Designing a nanobody against a Halorubellus transcriptional regulator

Target, a Halorubellus transcriptional regulator or possibly one domain of it: MSPDVSDLSLEKRVVLLGLASLEAEDGTPAHAPRVRRSCSERVAPHSEAVVGTLDEATVARALNELDASGHVDRVTPDTTSAVGKGRPEFALAAPTDAALSALGDDDALADAVDAVRDAT

Starting nanobody: QVQLQESGGGLVQAGESLRLSCAASGGTSSINVMGWFRQAPGKEREFVASIRLSTGTSYAMDFVKGRFTISRDNSKNTLYLQMNSLKPEDTAVYYCAAGRGYAFSPPEEKYDYWGQGTQVTVSS

Here is the predicted structure of the unmutated complex.
Amino acid sequence: MSPDVSDLSLEKRVVLLGLASLEAEDGTPAHAPRVRRSCSERVAPHSEAVVGTLDEATVARALNELDASGHVDRVTPDTTSAVGKGRPEFALAAPTDAALSALGDDDALADAVDAVRDAT
Amino acid sequence: QVQLQESGGGLVQAGESLRLSCAASGGTSSINVMGWFRQAPGKEREFVASIRLSTGTSYAMDFVKGRFTISRDNSKNTLYLQMNSLKPEDTAVYYCAAGRGYAFSPPEEKYDYWGQGTQVTVSS
């Protein structure tokens, strides 16, 4: 099933692309701080529509909403302790190329998608 | 070493169904994604569908969407492909594959282990 990103906010599309950039380099599953860093380092420089930086809480909320909408999977680490669990991690719910193609149809992100593809 | 064994292939008429199975054994705890590929005569092997074992999340290519369903049993040692509404163009050798990574990746090199394949032939 090819992902449908046309109804996602720009914020969610940026976060999804940040995760896809990590997955293209075998860097998933990833927690929200790592996805935030990917967004600021790999997405924002290539898109004039992306202004400012997303804070970690915003990225975490976006990832949970993307999980609820079926665009990403929340993958709980297999580690367990008496005190607690590891941080939630996330991976794409579709092949990397399918996600990149869907996101590339958006003019705001087209250059960033090209940059992600060139880096892999 | 992980070993994969496909079964369930055969000859059917267009419109009929088949269910393929893939039994995984030997060191399977490191496997995170399993999937199906197919290769028709004279063509390159192509990705069909995959499933992330930990979550059960699955992905299938558009050319089989709505007709094929990938699943696994509770032990995560057996992968299934339910193939409904079969068409002559579905004729191929179907391969089970497994990978240690988490990505649903179409490139064959991302899958570490492969079965020997099972023939599916759909007559018109």
């Amino acid at each position: 099933m090819s992902p449908d990103v046309s109804d996602l906010s720009l914020e969610k599309r940026v976060v999804l692309l940040g995760l896809a950039s990590l997955e293209a380099e075998d860097g998933t599953p990833a927690h929200a701080p790592r996805v935030r860093r990917s967004c600021s380092e790999r997405v924002a420089p290539h898109s004039e529509a992306v202004v400012g930086t997303l804070d970690e809480a915003t990225v975490a909320r976006a990832l949970n909403e993307l999980d609820a909408s079926g665009h990403v999977d929340r993958v709980t680490p297999d580690t367990t302790s008496a005190v607690g669990k590891g941080r939630p991690e996330f991976a794409l719910a579709a092949p990397t190329d399918a996600a990149l193609s869907a996101l590339g149809d958006d003019d705001a992100l087209a250059d960033a998608v090209d940059a992600v593809r060139d880096a892999t | 070493q992980v070993q994969l064994q496909e079964s369930g292939g055969g000859l059917v008429q267009a419109g009929e169904s088949l269910r393929l199975s893939c039994a995984a054994s030997g060191g399977t705890s490191s496997i995170n994604v399993m999937g199906w590929f197919r290769q028709a005569p004279g063509k390159e092997r192509e990705f069909v569908a995959s499933i992330r074992l930990s979550t059960g999340t699955s992905y299938a290519m558009d050319f089989v969407k709505g007709r094929f369903t990938i699943s696994r049993d509770n032990s995560k040692n057996t992968l299934y492909l339910q193939m409904n509404s079969l068409k002559p163009e579905d004729t191929a050798v179907y391969y089970c594959a497994a990978g240690r990574g988490y990505a649903f990746s179409p490139p064959e090199e991302k899958y570490d282990y492969w079965g020997q394949g099972t023939q599916v032939t759909v007559s018109s």

The site combined acidic side chains with small nonpolar patches. In CDR2 of the nanobody, Arg52, Thr55 and Thr57 gathered around Asp73 on a target strand, while Tyr59 lay against target Met1 and the Ala93–Pro95 loop. In CDR3, Phe104 covered the same loop, Tyr102 and Ala103 rested on target Pro29 and Glu23 respectively, and Lys110 formed a salt bridge with target Asp26.

All structures and effects described here came from computer modelling, not from measurement. Residues are numbered sequentially along each chain, without an antibody scheme. Each round made replacements in the nanobody and was compared with the parent, the best design up to that point.

Round 1 combined Arg52Ser, Tyr59Arg, Phe104Pro and Lys110His, and predicted binding was much weaker. The variant could not be placed reliably on the target. Arg52 had formed a salt bridge with Asp73 and a hydrogen bond to the Leu92 backbone, probably beyond the reach of serine. The other replacements removed two aromatic rings from the target loop and the lysine paired with Asp26.

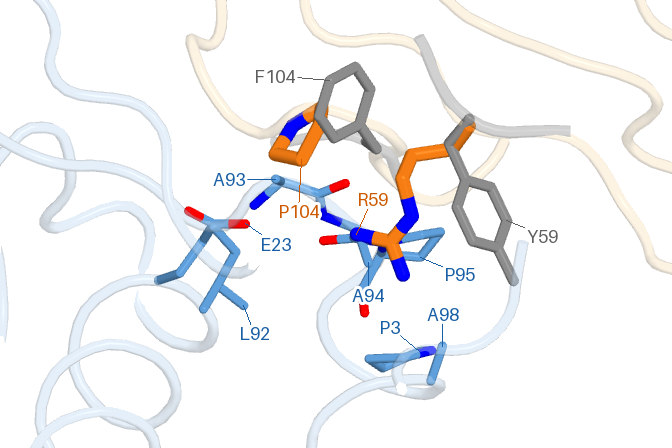
Tyr59Arg and Phe104Pro laid onto the parent's pose near target Ala93, Ala94 and Pro95, with old side chains gray, new ones orange and target residues blue. The close-ups each come from a single predicted structure, whose polar contacts are dashed; some don't hold up in repeat predictions, and the text doesn't count them.

In round 2, Arg52Lys, Tyr59Gln, Tyr102Phe and Ala103Asn were predicted to weaken binding greatly. Again no dependable complex emerged. Lysine kept the charge at 52 but lacked arginine's branched set of hydrogen-bond donors, and glutamine offered less flat surface to Ala94 and Pro95. Either could have contributed.

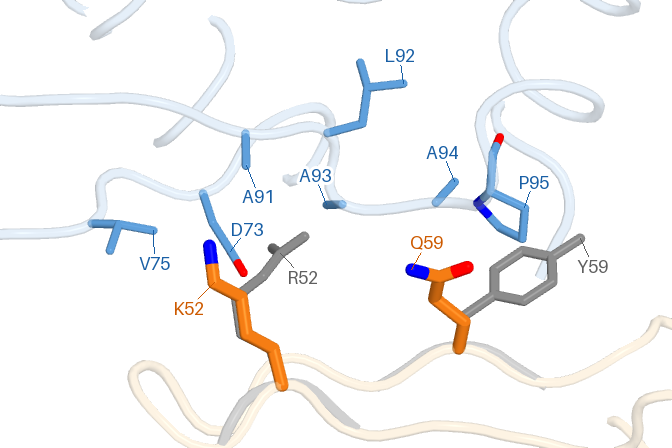
Arg52Lys and Tyr59Gln laid onto the parent's pose near target Asp73, Leu92 and Pro95.

Round 3 introduced Leu53Val, Thr57Asn, Tyr102Phe and Phe104Leu, a set predicted to be neutral. Asn57 traded threonine's hydrogen bond to Asp73 for one to the Ala93 backbone. Phe102 added Thr28 and Val75 to the existing Pro29 contact, whereas Leu104 only grazed the loop that phenylalanine had covered. Position 53 made no lasting contact in either form, and a backbone hydrogen bond from nanobody Ala60 to target Met1 disappeared. Gains and losses may have cancelled, and the parent was kept.

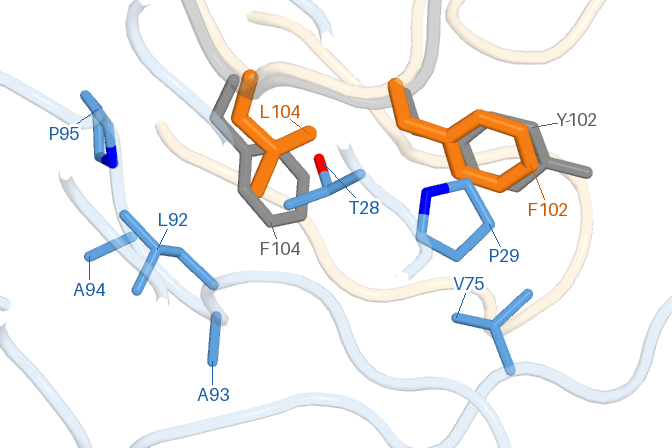
Phe104Leu and Tyr102Phe with target Thr28, Pro29, Val75 and Pro95.

Round 4 paired Arg52Lys with Lys110Arg, and predicted binding was far weaker, with no clear docking arrangement. Both positions stayed positive, so charge alone was evidently insufficient. The likeliest explanation was that lysine could not engage Asp73 and the Leu92 backbone together, although an effect of Arg110 was not excluded.

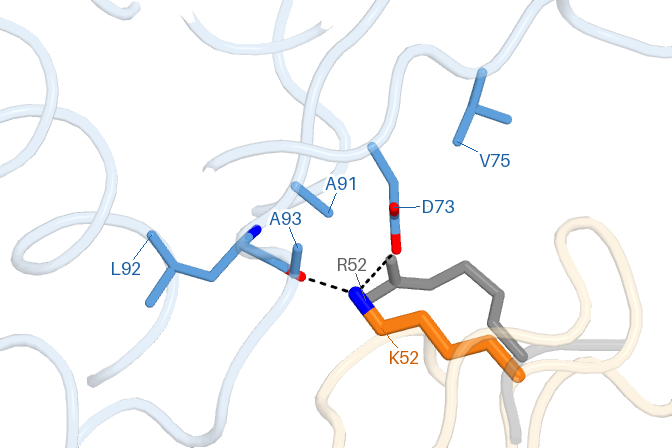
Arg52Lys with target Asp73 and Leu92.

Arg52Trp, Thr57Tyr, Tyr59Trp and Phe104Tyr, tested in round 5, were predicted to be strongly deleterious. The binding mode became uncertain. Tryptophan at 52 could not supply the salt bridge, and two large rings beside Asp73 may have crowded a spot previously served by arginine and a small hydroxyl side chain.

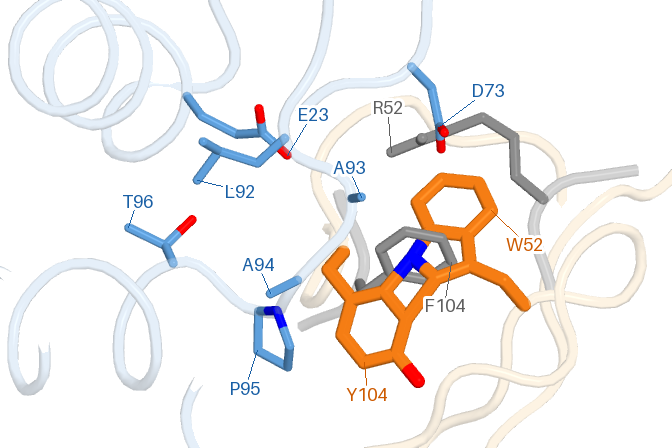
Phe104Tyr and Arg52Trp with target Asp73, Leu92 and Pro95.

Round 6 tried Thr55Lys, Thr57His, Tyr59Leu and Phe104Tyr, which were predicted to weaken binding sharply. Arg52 remained, yet the model found no convincing placement. Both threonines that had hydrogen-bonded to Asp73 were gone, as was the ring at 59. A lysine near an aspartate can look attractive, but it may have been too long to stand in for Thr55.

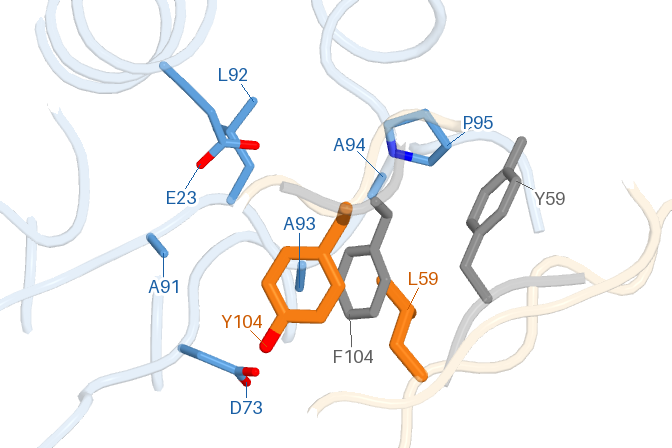
Phe104Tyr and Tyr59Leu laid onto the parent's pose near target Ala93, Ala94 and Pro95.

With Thr57Trp and Tyr102Asn in round 7, predicted binding was much weaker and the nanobody's position was unresolved. Tryptophan may have been too bulky for the space by Asp73 and Ala93, while the small, polar asparagine was a poor substitute for a ring lying on Pro29.

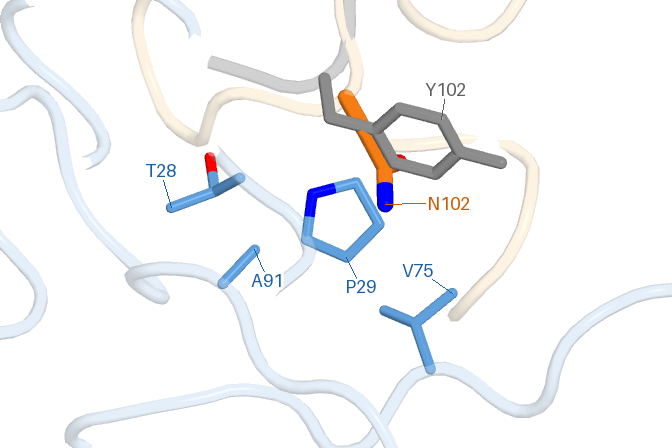
Tyr102Asn laid onto the parent's pose near target Thr28, Pro29 and Val75.

Round 8 brought together Thr57Asn, Tyr59Trp and Phe104Leu and was predicted to strengthen binding. As in round 3, Asn57 bonded to the Ala93 backbone, Leu104 made only light contact and the Ala60 bond was lost. Trp59 met the same Met1, Ala94 and Pro95 as tyrosine had, and nanobody Asp62 now also touched Met1. The broader indole ring plausibly covered this nonpolar patch better, but round 3 also differed at 53 and 102, so the comparison did not isolate it. This variant became the parent.

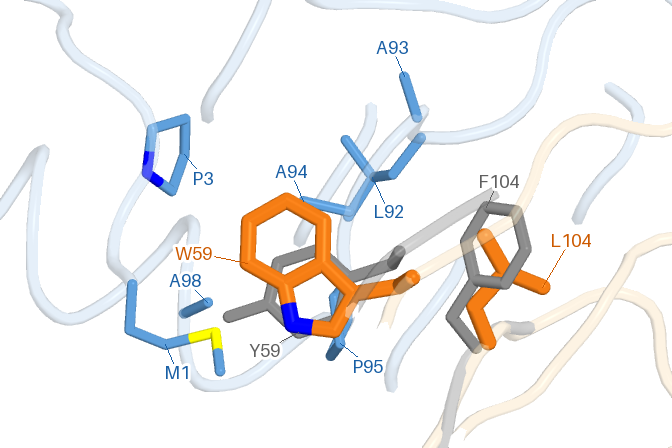
Tyr59Trp and Phe104Leu with target Met1, Pro3, Ala94 and Pro95.

In round 9, Arg52Leu, Tyr102Phe and Leu104Pro were predicted to be highly deleterious. No trustworthy complex was obtained. Leucine could make neither of arginine's polar links to Asp73 and Leu92, and proline may have distorted CDR3. Phe102 was a less likely cause, having been accommodated in round 3.

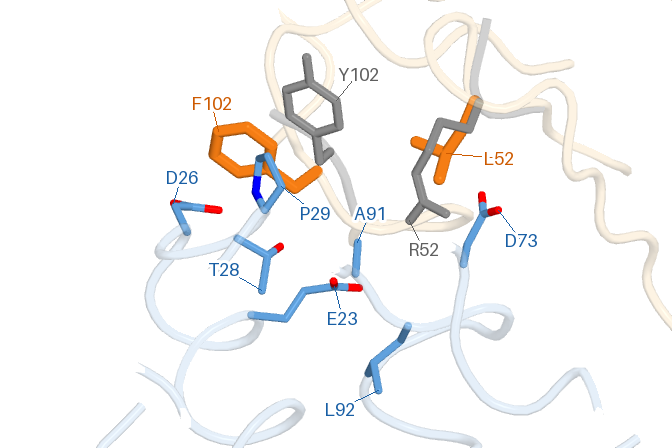
Tyr102Phe and Arg52Leu laid onto the parent's pose near target Pro29, Asp73 and Leu92.

Round 10 changed CDR3 with Gly101Arg, Tyr102Phe, Ala103Gly and Lys110Glu, and predicted binding was stronger. Arg101 lay against Asp26, where glycine had made no regular contact. Phe102 spread from Pro29 onto Thr28, Val75 and Ala91, a largely nonpolar patch that may suit a ring without a hydroxyl. Gly103 only brushed Glu23, and Glu110 gave up the salt bridge to Asp26, showing that this bridge was dispensable here. The positive charge near Asp26 had in effect moved from 110 to 101. All four replacements were carried forward.

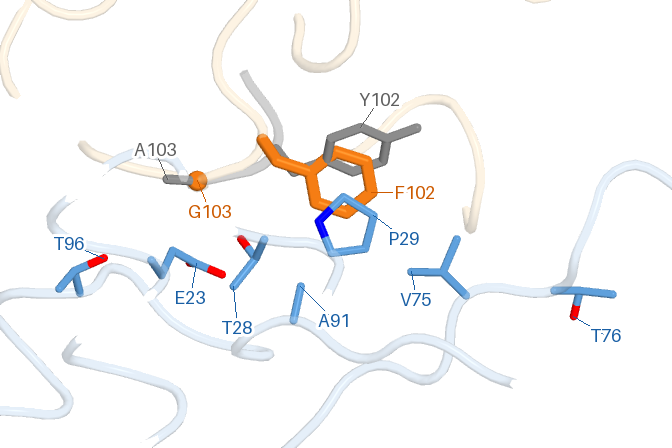
Tyr102Phe and Ala103Gly with target Glu23, Pro29, Val75 and Ala91.

For Trp59Val, Arg101Ile and Ser105Gly in round 11, predicted binding was far weaker, and the modelled placement was unreliable. Valine had much less surface for Met1, Ala94 and Pro95, and isoleucine put a hydrocarbon beside the acidic Asp26. Ser105 had only skimmed Pro95, though glycine might have loosened the loop.

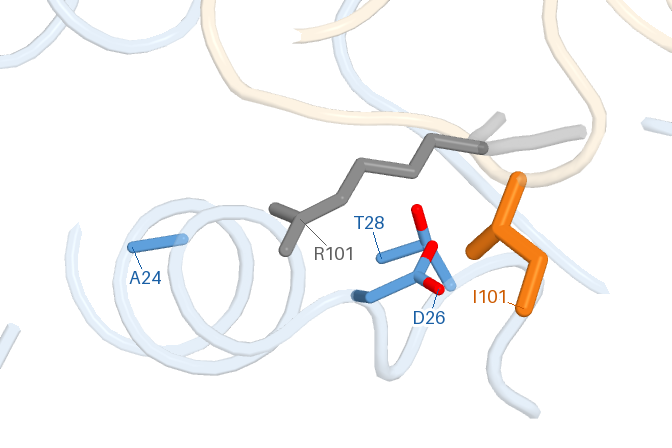
Arg101Ile laid onto the parent's pose near target Ala24, Asp26 and Thr28.

Round 12 made the replacements Thr55Ser, Arg101His and Leu104Ile, which were predicted to weaken binding markedly. Ser55 kept the hydrogen bond to Asp73 but lost threonine's packing against Asp73 and Val75, presumably for want of the methyl group. The shorter His101 no longer held contact with Asp26. Ile104 settled against Pro95, which leucine had only grazed, so the visible losses lay mainly at 55 and 101.

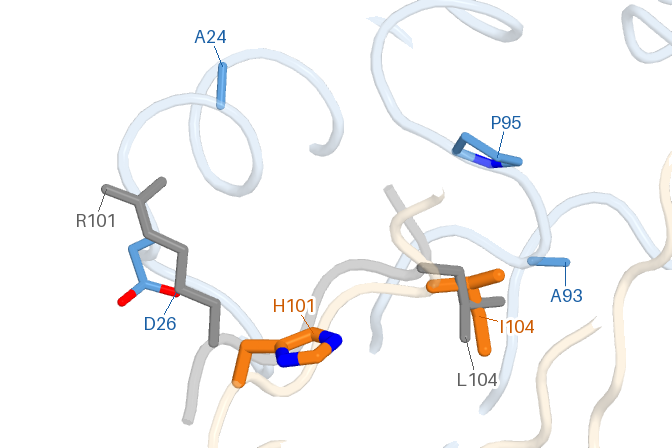
Leu104Ile and Arg101His with target Asp26, Ala93 and Pro95.

Leu53Trp and Pro106Thr followed in round 13 and were predicted to be severely deleterious. The model could not settle on a complex. Pro106 had rested on target Pro95, while Leu53 had no persistent partner on the target. A bulky tryptophan next to Arg52 might have disturbed CDR2, but the contacts did not identify a cause.

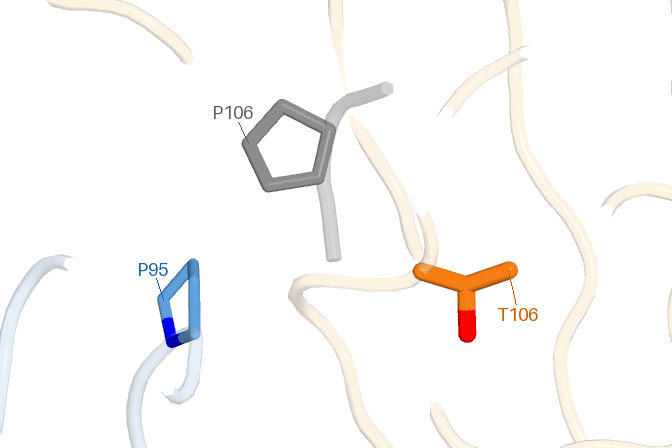
Pro106Thr laid onto the parent's pose near target Pro95.

Round 14 combined Trp59Phe with Gly103Asn, and predicted binding was much weaker. Phe59 kept Met1 and Pro95 but lost Ala94. Asn103 packed against Glu23 and hydrogen-bonded to Thr96, including its backbone. Elsewhere in the nanobody, Arg101 gained a salt bridge to Asp26, and Arg52 and Leu104 gained packing. The contacts therefore explained the result poorly, although the smaller ring at 59 or the loss of glycine's flexibility may have mattered.

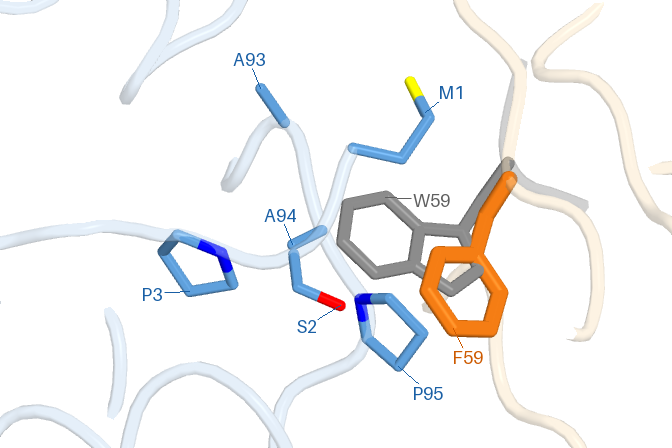
Trp59Phe with target Met1, Ala94 and Pro95.

In round 15, Pro106Thr and Glu108Ser were predicted to be beneficial. Thr106 retained the Pro95 contact and reached Asp97, hydrogen-bonding through both its side chain and its backbone, which proline cannot do as a donor. Trp59 gained packing on Pro3 and a bond to the Met1 backbone, and the Phe102 backbone bonded to Asp26. Position 108 had no stable contact before or after, though removing a negative charge may have helped near an acidic target. The result suggested that Trp53 had been the main problem in round 13, unless Thr106 depended on Ser108. Both replacements were kept.

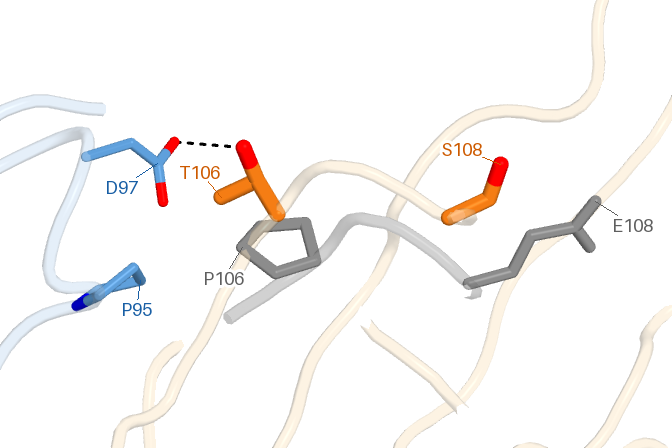
Pro106Thr and Glu108Ser with target Pro95 and Asp97.

The round 15 variant was the best overall, with a confidently modelled interface and far stronger predicted binding than the starting nanobody. It carried Thr57Asn, Tyr59Trp, Gly101Arg, Tyr102Phe, Ala103Gly, Phe104Leu, Pro106Thr, Glu108Ser and Lys110Glu.

Final nanobody: QVQLQESGGGLVQAGESLRLSCAASGGTSSINVMGWFRQAPGKEREFVASIRLSTGNSWAMDFVKGRFTISRDNSKNTLYLQMNSLKPEDTAVYYCAAGRRFGLSTPSEEYDYWGQGTQVTVSS

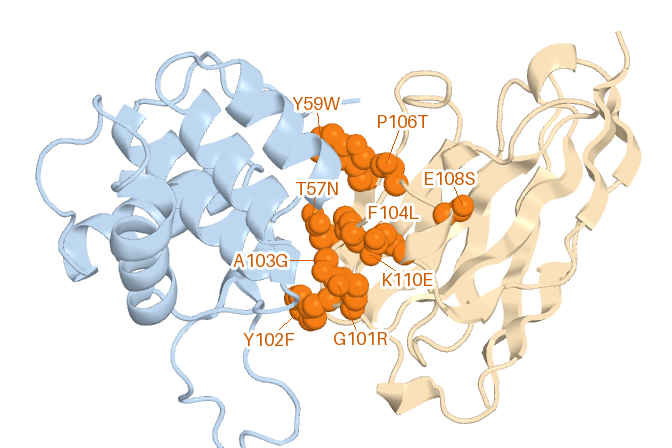
The whole final complex, with the target pale blue, the nanobody pale orange and side chains that differ from the start as orange spheres.

Taken together, the predictions favored a binder that met the target's acidic groups with arginines and small polar side chains. Arg52 appeared central, finally bridging Glu23 and Asp73 while bonding to the Leu92 backbone. Every variant lacking it fared far worse, though it was never replaced alone. Thr55 and a compact Asn or Thr at 57 suited the surroundings of Asp73, Arg101 suited Asp26 and the Ala24 backbone, and Thr106 suited Asp97.

On the nonpolar patches, the predictions favored tryptophan at 59 over Pro3, Ala94 and Pro95, and phenylalanine at 102 over Pro29, Val75 and Ala91. Leucine sufficed at 104, where it finally packed on Ala94 and Pro95 and made a backbone bond to Thr96. The changes to avoid, each inferred from combined replacements, were any substitute for Arg52 including lysine, bulky rings at 53 or 57, smaller side chains at 59, loss of Thr55 or Arg101, asparagine at 102 or 103, and proline at 104.